# Fitting a nanobody to a mixed aromatic and charged surface

How can one binder cover aromatic rings while also satisfying neighboring charges of both signs? That is the problem posed by this site, a stretch of strands and loops on the cyanophage outer membrane protein-like beta-barrel domain-containing protein from a Bacteroidota bacterium. Every structure and binding outcome here is computed, and none is measured.

Target sequence: MFKKLLAAAAALAASTPAAFAGPYLNWETNLSYTGSDYNSSLHELHVGWEGENGPTSYFIQGGPAYSAVDAADNSGLEFSGKAGGAVAVSESVSIYGELSLVTAVENGYGAKGGVKYSF

Starting nanobody: QVQLVESGGGLVQAGGSLRLSCAASGRTDRLYRMGWFRQAPGKERDIVAAIRWSSGTTYYADSVKGRFTISRDNAKNTVYLQMNSLKPEDTAVYYCNARDGPPRHPEDLDSWGQGTQVTVSS

Computed backbone of the complex, before any changes:
Amino acid sequence: MFKKLLAAAAALAASTPAAFAGPYLNWETNLSYTGSDYNSSLHELHVGWEGENGPTSYFIQGGPAYSAVDAADNSGLEFSGKAGGAVAVSESVSIYGELSLVTAVENGYGAKGGVKYSF
Amino acid sequence: QVQLVESGGGLVQAGGSLRLSCAASGRTDRLYRMGWFRQAPGKERDIVAAIRWSSGTTYYADSVKGRFTISRDNAKNTVYLQMNSLKPEDTAVYYCNARDGPPRHPEDLDSWGQGTQVTVSS
């Protein structure tokens, strides 16, 4: 389901003429704690493609990821990816969203959405 | 947040020229790109021209290539749109726009100016 949606979004984004469309390289480290207790970490090195088309913007990225989870001791090299975008619906309001994947014995999937108002 | 103030619009005869200015103020340390959009009555807001803030790379809509020139002054955080050989079809409200951060950070918002009217009479 999400894989097909991500692939479709990537194909549309790559085929659509857009201002400043192009590739990028991104390194991101995510750490998770509860209070002072370590939960997990995810280190990602992604190749991506991003651009803008009028009031909309988009990106897709993916690549190797190193995942470590406390208590389960499931450290390892995985694949992760995400895709998302935003649309300005007025001068003050934008809507944005993101879908994500991290591979594992059972894959992790995420979704994010938001509406932002600028005063 | 970035505040944008446009100036330079007005009424001009076909074939004439106008120069729009847009000054950015506030938190300008993360500017990714500035540009100009326009909206004619009954139409959607369309990109006209844009400039990547760090590199100076420019983009133009096909309808304005060769007639309009976008430029920047990084010291003043100001972008300019020189509009030459104006046509009645260029009549619209022109909006300055700035993007704070790259498209891969979709939660960052564009900032918009209030708009300046450009009217080209035939």
């Amino acid at each position: 389901m999400f894989k097909k949606l991500l692939a479709a979004a990537a194909a549309l984004a790559a085929s659509t003429p857009a201002a400043f469309a192009g590739p990028y390289l991104n390194w991101e480290t995510n750490l998770s704690y509860t209070g002072s207790d370590y939960n997990s970490s995810l280190h990602e090195l992604h190749v991506g493609w991003e651009g803008e088309n009028g009031p909309t913007s988009y990106f897709i990225q993916g690549g190797p990821a190193y995942s470590a989870v406390d208590a389960a001791d499931n450290s390892g090299l995985e694949f992760s990816g995400k895709a998302g975008g935003a649309v300005a619906v007025s001068e003050s309001v934008s809507i944005y969203g993101e879908l994500s994947l991290v591979t594992a014995v059972e894959n992790g999937y995420g979704a994010k959405g938001g509406v932002k108002y600028s005063f | 947040q970035v505040q944008l103030v446009e100036s330079g619009g007005g009424l001009v005869q076909a074939g004439g020229s106008l120069r729009l200015s847009c000054a950015a103020s506030g938190r300008t340390d993360r500017l990714y790109r500035m540009g100009w959009f326009r909206q004619a009555p009954g139409k959607e807001r369309d990109i006209v021209a844009a400039i990547r803030w760090s590199s100076g790379t420019t983009y133009y809509a096909d309808s304005v290539k060769g007639r309009f020139t976008i430029s920047r002054d990084n010291a003043k955080n100001t972008v300019y749109l020189q509009m030459n050989s104006l046509k009645p079809e260029d009549t619209a409200v022109y909006y300055c726009n700035a993007r704070d951060g790259p498209p891969r950070h979709p939660e960052d918002l564009d900032s918009w100016g209030q708009g300046t009217q450009v009217t080209v009479s035939s």

Numbering is sequential along each chain, without an antibody scheme. Initially, the nanobody's CDR1 and CDR2 gather around target Phe20, while CDR3 lies across the strands. This design is the first running best, and mutations carry forward only where stated.

## Trial 1: Tyr59 to Phe, Arg104 to Leu, Glu107 to Lys

Binder Tyr59 touches target Ala19 and Phe20. Arg104 lies against target Tyr24 and Phe59 and pairs with Glu50, while Glu107 meets target Tyr96 and makes a backbone hydrogen bond to Lys116. The variant is predicted to bind far worse than the running best. It has no reliable pose, but losing a salt bridge or placing lysine near target Lys116 could contribute.

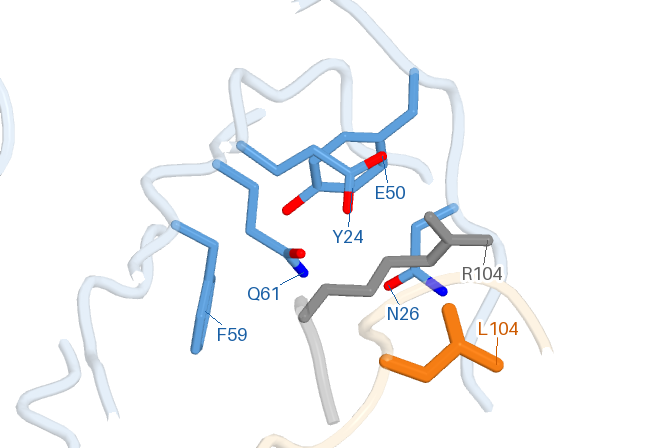
Arg104 to Leu near target Tyr24, Glu50 and Phe59, with the old side chain gray, the new one orange and target residues blue. Each close-up shows one of several predicted models, with close polar atoms joined by dashes; the text goes by what most predictions agree on, which may be fewer bonds.

## Trial 2: Thr58 to Ser, Glu107 to Leu, Leu109 to Ile

Thr58 grazes target Phe20, Glu107 meets target Tyr96 and Lys116, and Leu109 rests on target Ser94, Lys116 and Ser118. Predicted engagement wanes sharply, and the binder's placement becomes uncertain. Removal of the acid at 107 is a suspect, though not an isolated one.

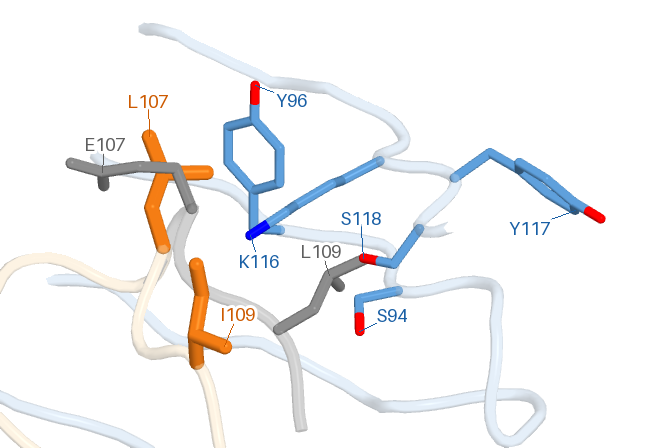
Leu109 to Ile and Glu107 to Leu near target Ser94, Tyr96 and Lys116.

## Trial 3: Pro106 to Leu, Leu109 to Ile

Pro106 sits against target Phe59 and Gly85, and Leu109 against target Ser94, Lys116 and Ser118. The computed verdict is detrimental. Leu106 additionally reaches target Tyr96, while Ile109 loses target Ser94. Proline's restraint on the loop may be worth more than an extra contact.

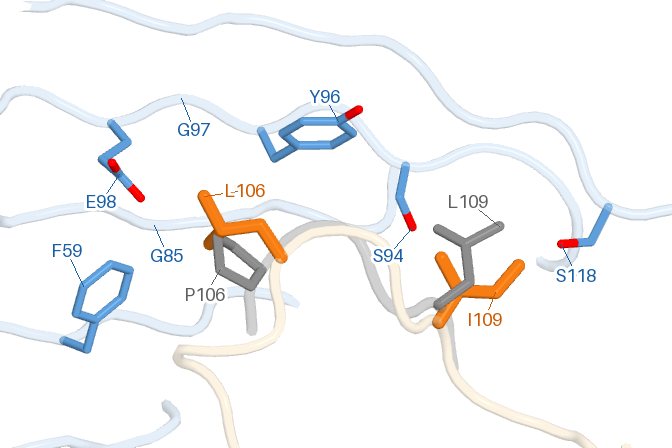
Pro106 to Leu and Leu109 to Ile near target Phe59, Gly85, Ser94 and Tyr96.

## Trial 4: Pro102 to Ser, Leu109 to Glu

Pro102 brushes target Glu50, and Leu109 covers target Ser94, Lys116 and Ser118. The modelled interface weakens. Ser102 and Glu109 hydrogen-bond to target Glu50 and Ser118 respectively, and other polar contacts appear. However, binder Arg104 loses its salt bridge, and framework Phe37 and Trp112 lose their packing, suggesting an unfavorable shift in fit.

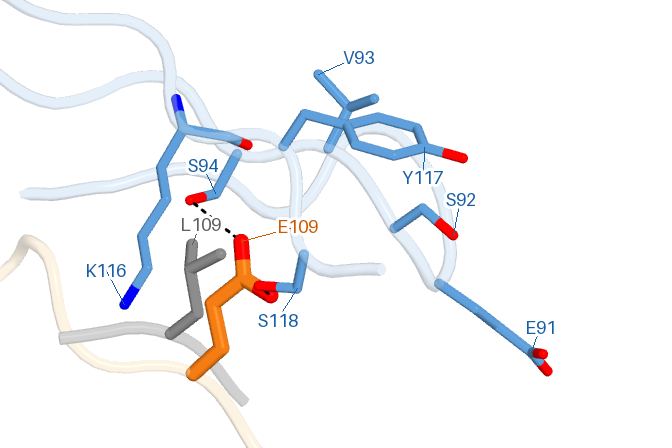
Leu109 to Glu near target Ser94, Lys116 and Ser118.

## Trial 5: Pro103 to Thr, Leu109 to Phe

Pro103 nestles against target Glu50, Gly51 and Ser57, while Leu109 lies by target Lys116. The variant is expected to be a much poorer binder, and no dependable pose emerges. A loosened loop or excess bulk at 109 could be responsible.

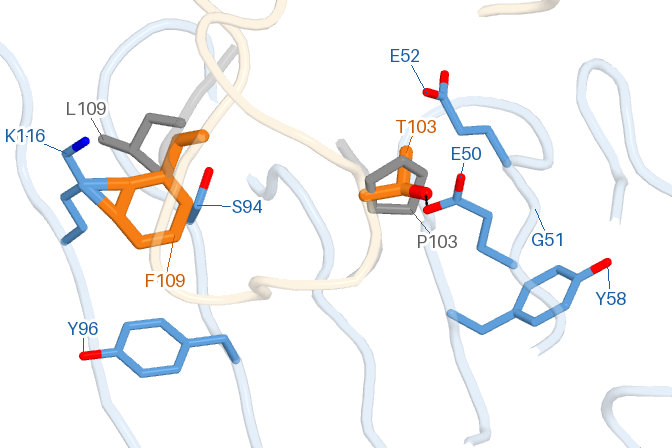
Pro103 to Thr and Leu109 to Phe near target Glu50, Gly51, Ser94 and Lys116.

## Trial 6: Tyr32 to Phe, Tyr59 to Phe, Leu109 to Tyr

In CDR1, Tyr32 skims target Glu50 and Glu52. Tyr59 contacts target Ala19 and Phe20, and Leu109 the patch around target Lys116. Modelled engagement falls steeply, leaving no trustworthy contacts to inspect. A ring at 109 again accompanies a large loss, although the deleted hydroxyls may also matter.

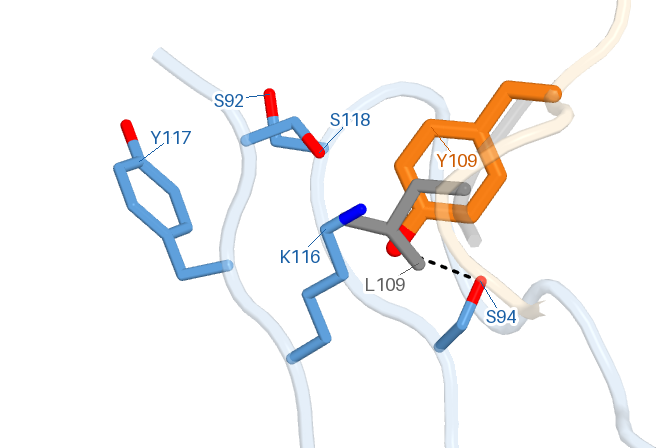
Leu109 to Tyr near target Ser94, Lys116 and Ser118.

## Trial 7: Tyr32 to Ser, Ile51 to Tyr, Pro103 to Ser

Tyr32 lightly touches target Glu50 and Glu52, Ile51 grazes target Phe20, and Pro103 fits against target Glu50, Gly51 and Ser57. The predicted effect is strongly detrimental. The pose is unresolved, but this second replacement of Pro103 is consistent with its ring shaping CDR3.

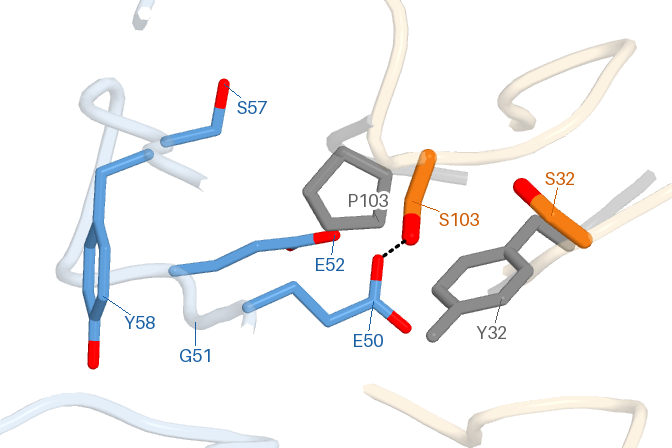
Pro103 to Ser and Tyr32 to Ser near target Glu50, Glu52 and Ser57.

## Trial 8: Ile51 to Val, Thr58 to Arg

Both original CDR2 residues make only glancing contact with target Phe20. The modelled interface stays about as strong, and the mutations are not kept. Val51 still grazes that ring, while Arg58 finds no steady partner, so both positions seem peripheral.

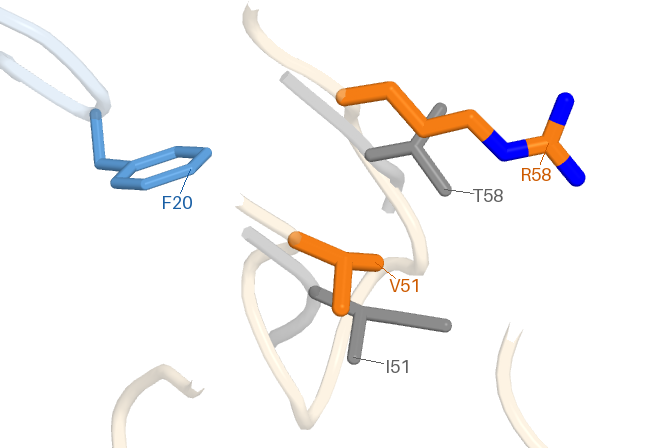
Ile51 to Val and Thr58 to Arg near target Phe20.

## Trial 9: Tyr32 to Phe, Thr57 to Ser

Tyr32 borders target Glu50 and Glu52, and Thr57 just reaches target Phe20. The variant is predicted to bind worse and cannot be placed reliably. Such faint contacts do not explain the loss, though the tyrosine hydroxyl may suit its acidic surroundings.

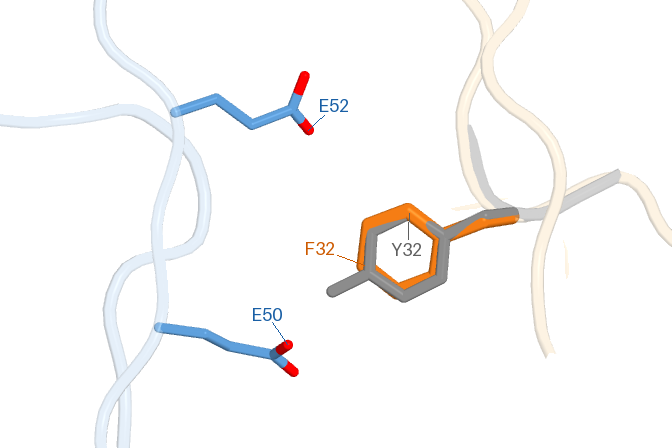
Tyr32 to Phe, laid onto the earlier design's pose, near target Glu50 and Glu52.

## Trial 10: Thr57 to Glu, Leu109 to Val

Thr57 brushes target Phe20, and Leu109 rests on target Ser94, Lys116 and Ser118. Predicted engagement intensifies, and both mutations enter the running best. Glu57 now lies against target Phe20, probably helped by its longer reach. Val109 keeps target Ser94 and Lys116 but releases Ser118, and its smaller size may ease the fit. Either change could supply the gain.

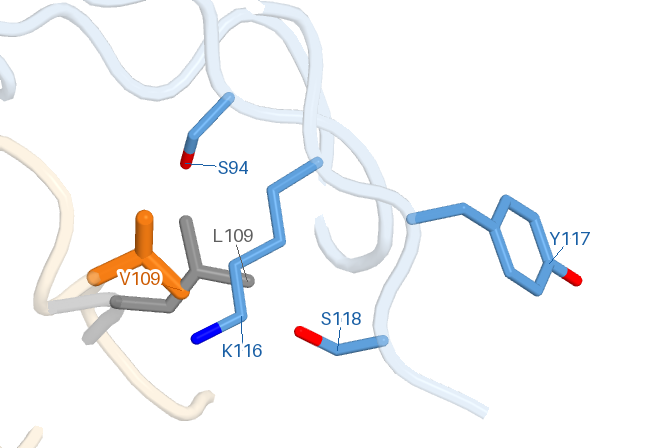
Leu109 to Val near target Ser94, Lys116 and Ser118.

## Trial 11: Asp108 to Ala, Val109 to Asp, Asp110 to Tyr

Asp108 has no steady partner, Val109 touches target Ser94 and Lys116, and Asp110 sits near the like charge of target Glu52. The computed verdict is beneficial, and all three mutations carry forward. Ala108 grazes target Lys116, Asp109 forms a salt bridge with it, and Tyr110 leans on target Ala88. Together they plausibly trade repulsion for attraction and packing.

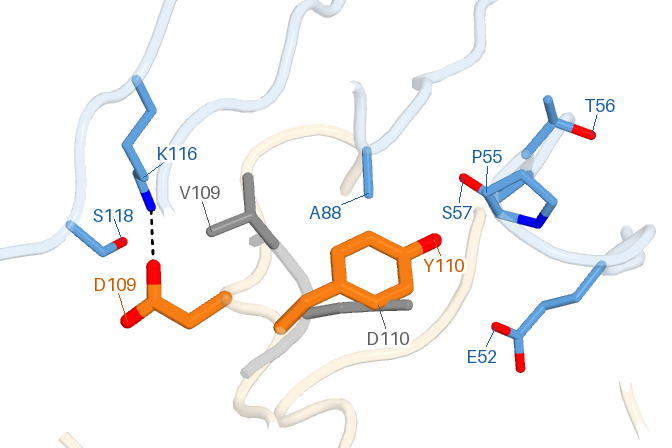
Val109 to Asp and Asp110 to Tyr near target Glu52, Ala88 and Lys116.

## Trial 12: Arg99 to Lys, Glu107 to Gln

Arg99 skims target Glu52 and Ser57, while Glu107 contacts target Tyr96 and Lys116. The model gives a weaker interface. Lys99 settles against target Glu52, and Gln107 preserves both the packing and the backbone hydrogen bond. Contacts leave the loss unexplained, though neutral glutamine may forfeit longer-range attraction to target Lys116.

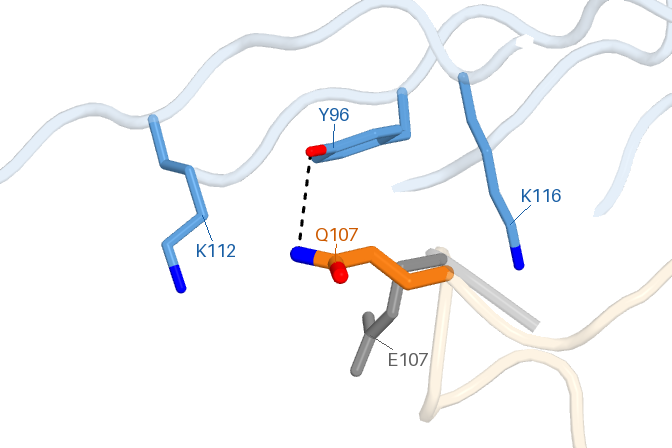
Glu107 to Gln near target Tyr96, Lys112 and Lys116.

## Trial 13: Arg52 to Pro, Tyr110 to Phe

Arg52 lies against target Phe20, and Tyr110 against target Ala88. Predicted binding is worse than for the running best. Both replacements keep those contacts, but binder Glu57 and Tyr59 lose their packing against target Phe20. Proline may distort CDR2, although the missing hydroxyl at 110 cannot be excluded.

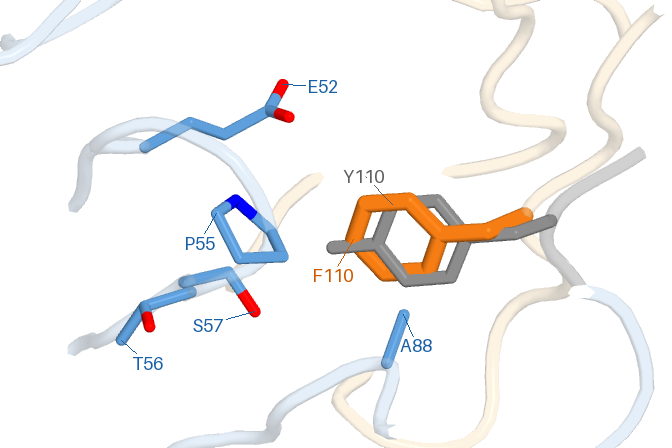
Tyr110 to Phe near target Glu52, Pro55 and Ala88.

## Trial 14: Tyr59 to Val, Arg104 to Met

Tyr59 touches target Ala19 and Phe20, while Arg104 spans target Tyr24 and Phe59 and pairs with Glu50. Modelled engagement is essentially unchanged, and neither mutation is kept. Val59 contacts target Ala18 and Phe20. Met104 loses the salt bridge but retains the aromatic contacts and the backbone hydrogen bond to target Glu50, and adds target Asn26. Packing by a long, flexible chain may offset the lost charge.

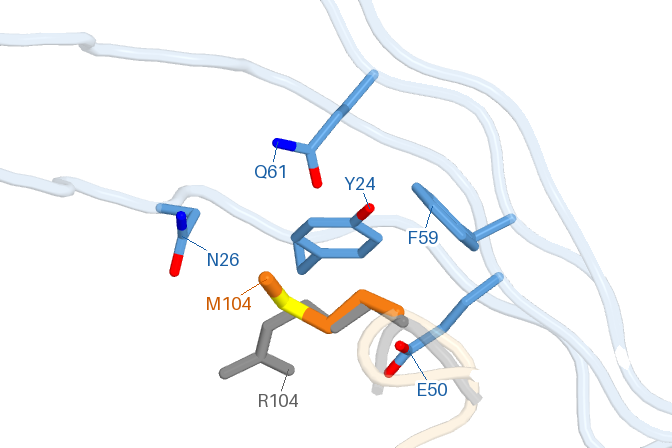
Arg104 to Met near target Tyr24, Asn26, Glu50 and Phe59.

## Trial 15: Arg52 to Glu, Pro102 to Met

Arg52 rests on target Phe20, and Pro102 grazes target Glu50. The computed effect is severely detrimental, with no credible pose. Charge reversal in CDR2 and lost rigidity in CDR3 are both possible causes.

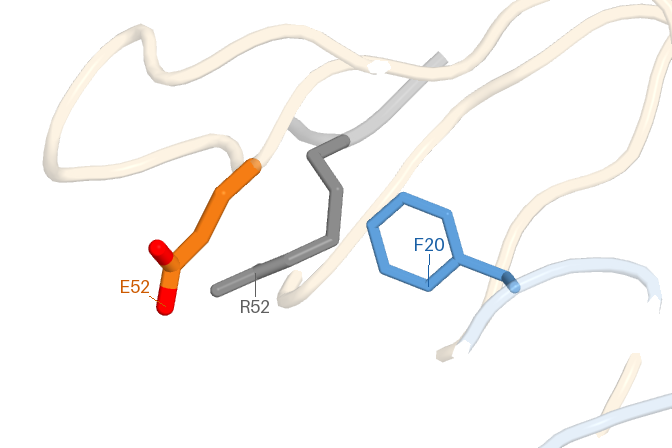
Arg52 to Glu near target Phe20.

## Trial 16: Arg33 to Asp, Glu107 to Gln

Arg33 touches target Phe20 and forms a salt bridge with target Glu52, while Glu107 meets target Tyr96 and Lys116. The modelled interface weakens greatly. Gln107 keeps its contacts, and Asp33 still touches the ring but now faces a like charge. Binder Arg99 picks up the bridge to target Glu52, while binder Arg45 loses its own to target Glu91. Since Gln107 also appears in the milder loss of trial 12, repulsion at 33 probably adds to the damage.

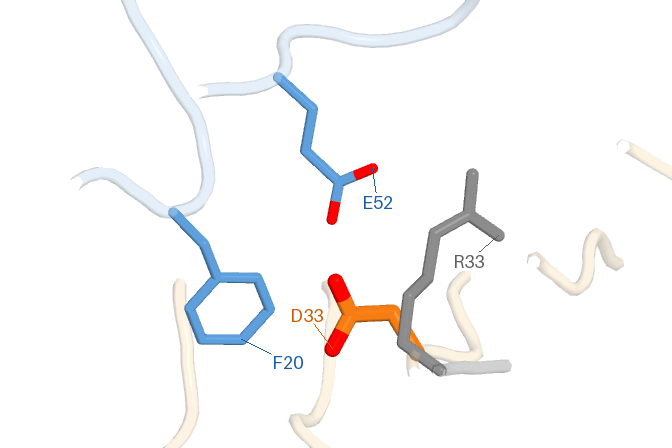
Arg33 to Asp near target Phe20 and Glu52.

## Trial 17: Arg52 to Lys, Ser55 to Asp

Arg52 lies against target Phe20, while binder Ser55 has no lasting target contact. The variant is predicted to bind better and becomes the running best. Lys52 keeps the ring contact and Asp55 remains unpartnered, so the contacts do not explain the gain.

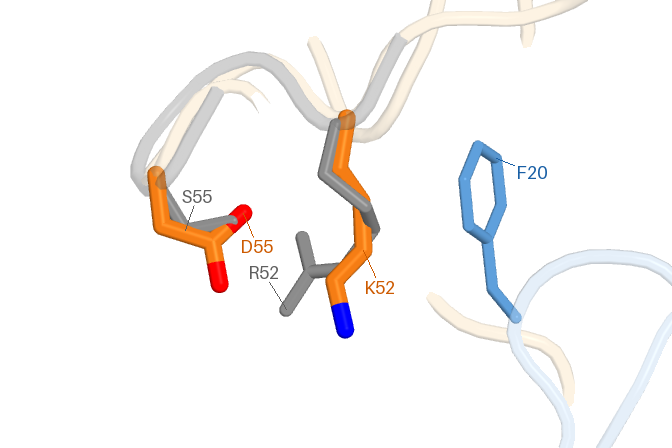
Arg52 to Lys and Ser55 to Asp near target Phe20.

## The resulting design

The overall best carries Arg52 to Lys, Ser55 to Asp, Thr57 to Glu, Asp108 to Ala, Leu109 to Asp and Asp110 to Tyr. Its interface is confidently modelled, and its predicted binding is far better than the start's.

Final sequence: QVQLVESGGGLVQAGGSLRLSCAASGRTDRLYRMGWFRQAPGKERDIVAAIKWSDGETYYADSVKGRFTISRDNAKNTVYLQMNSLKPEDTAVYYCNARDGPPRHPEADYSWGQGTQVTVSS

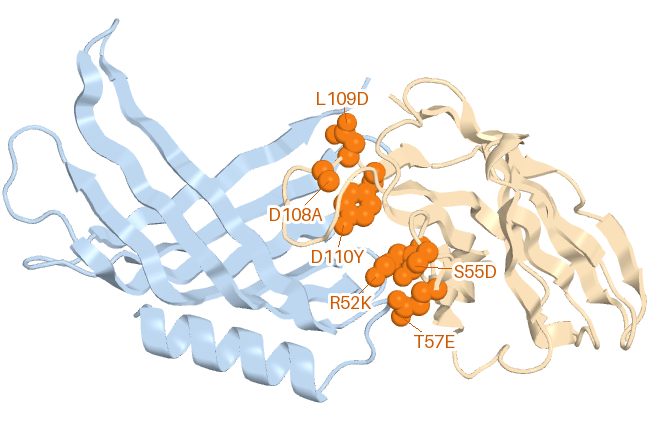
The whole final complex, with the target pale blue, the binder pale orange and side chains that differ from the start as orange spheres.

## What this target wants from a binder

Because mutations come in groups, preferences at single positions remain inferences. The predictions favor surrounding target Phe20 with binder Arg33, Ala50, a long basic residue at 52, Glu57, and tyrosine or valine at 59.

Across the strands, they favor keeping binder prolines 102, 103 and 106, with arginine or methionine at 104 against target Tyr24 and Phe59, and Tyr110 against target Ala88. Framework Phe37 and Trp112 add packing, though neither is tested.

Favored charges are matched locally: binder Arg33 to target Glu52, binder Arg45 to target Glu91, and binder Glu107 and Asp109 near target Lys116. The predictions argue against acids facing target Glu52, aromatic bulk at binder 109, proline or glutamate at binder 52, and removal of the acid at binder 107.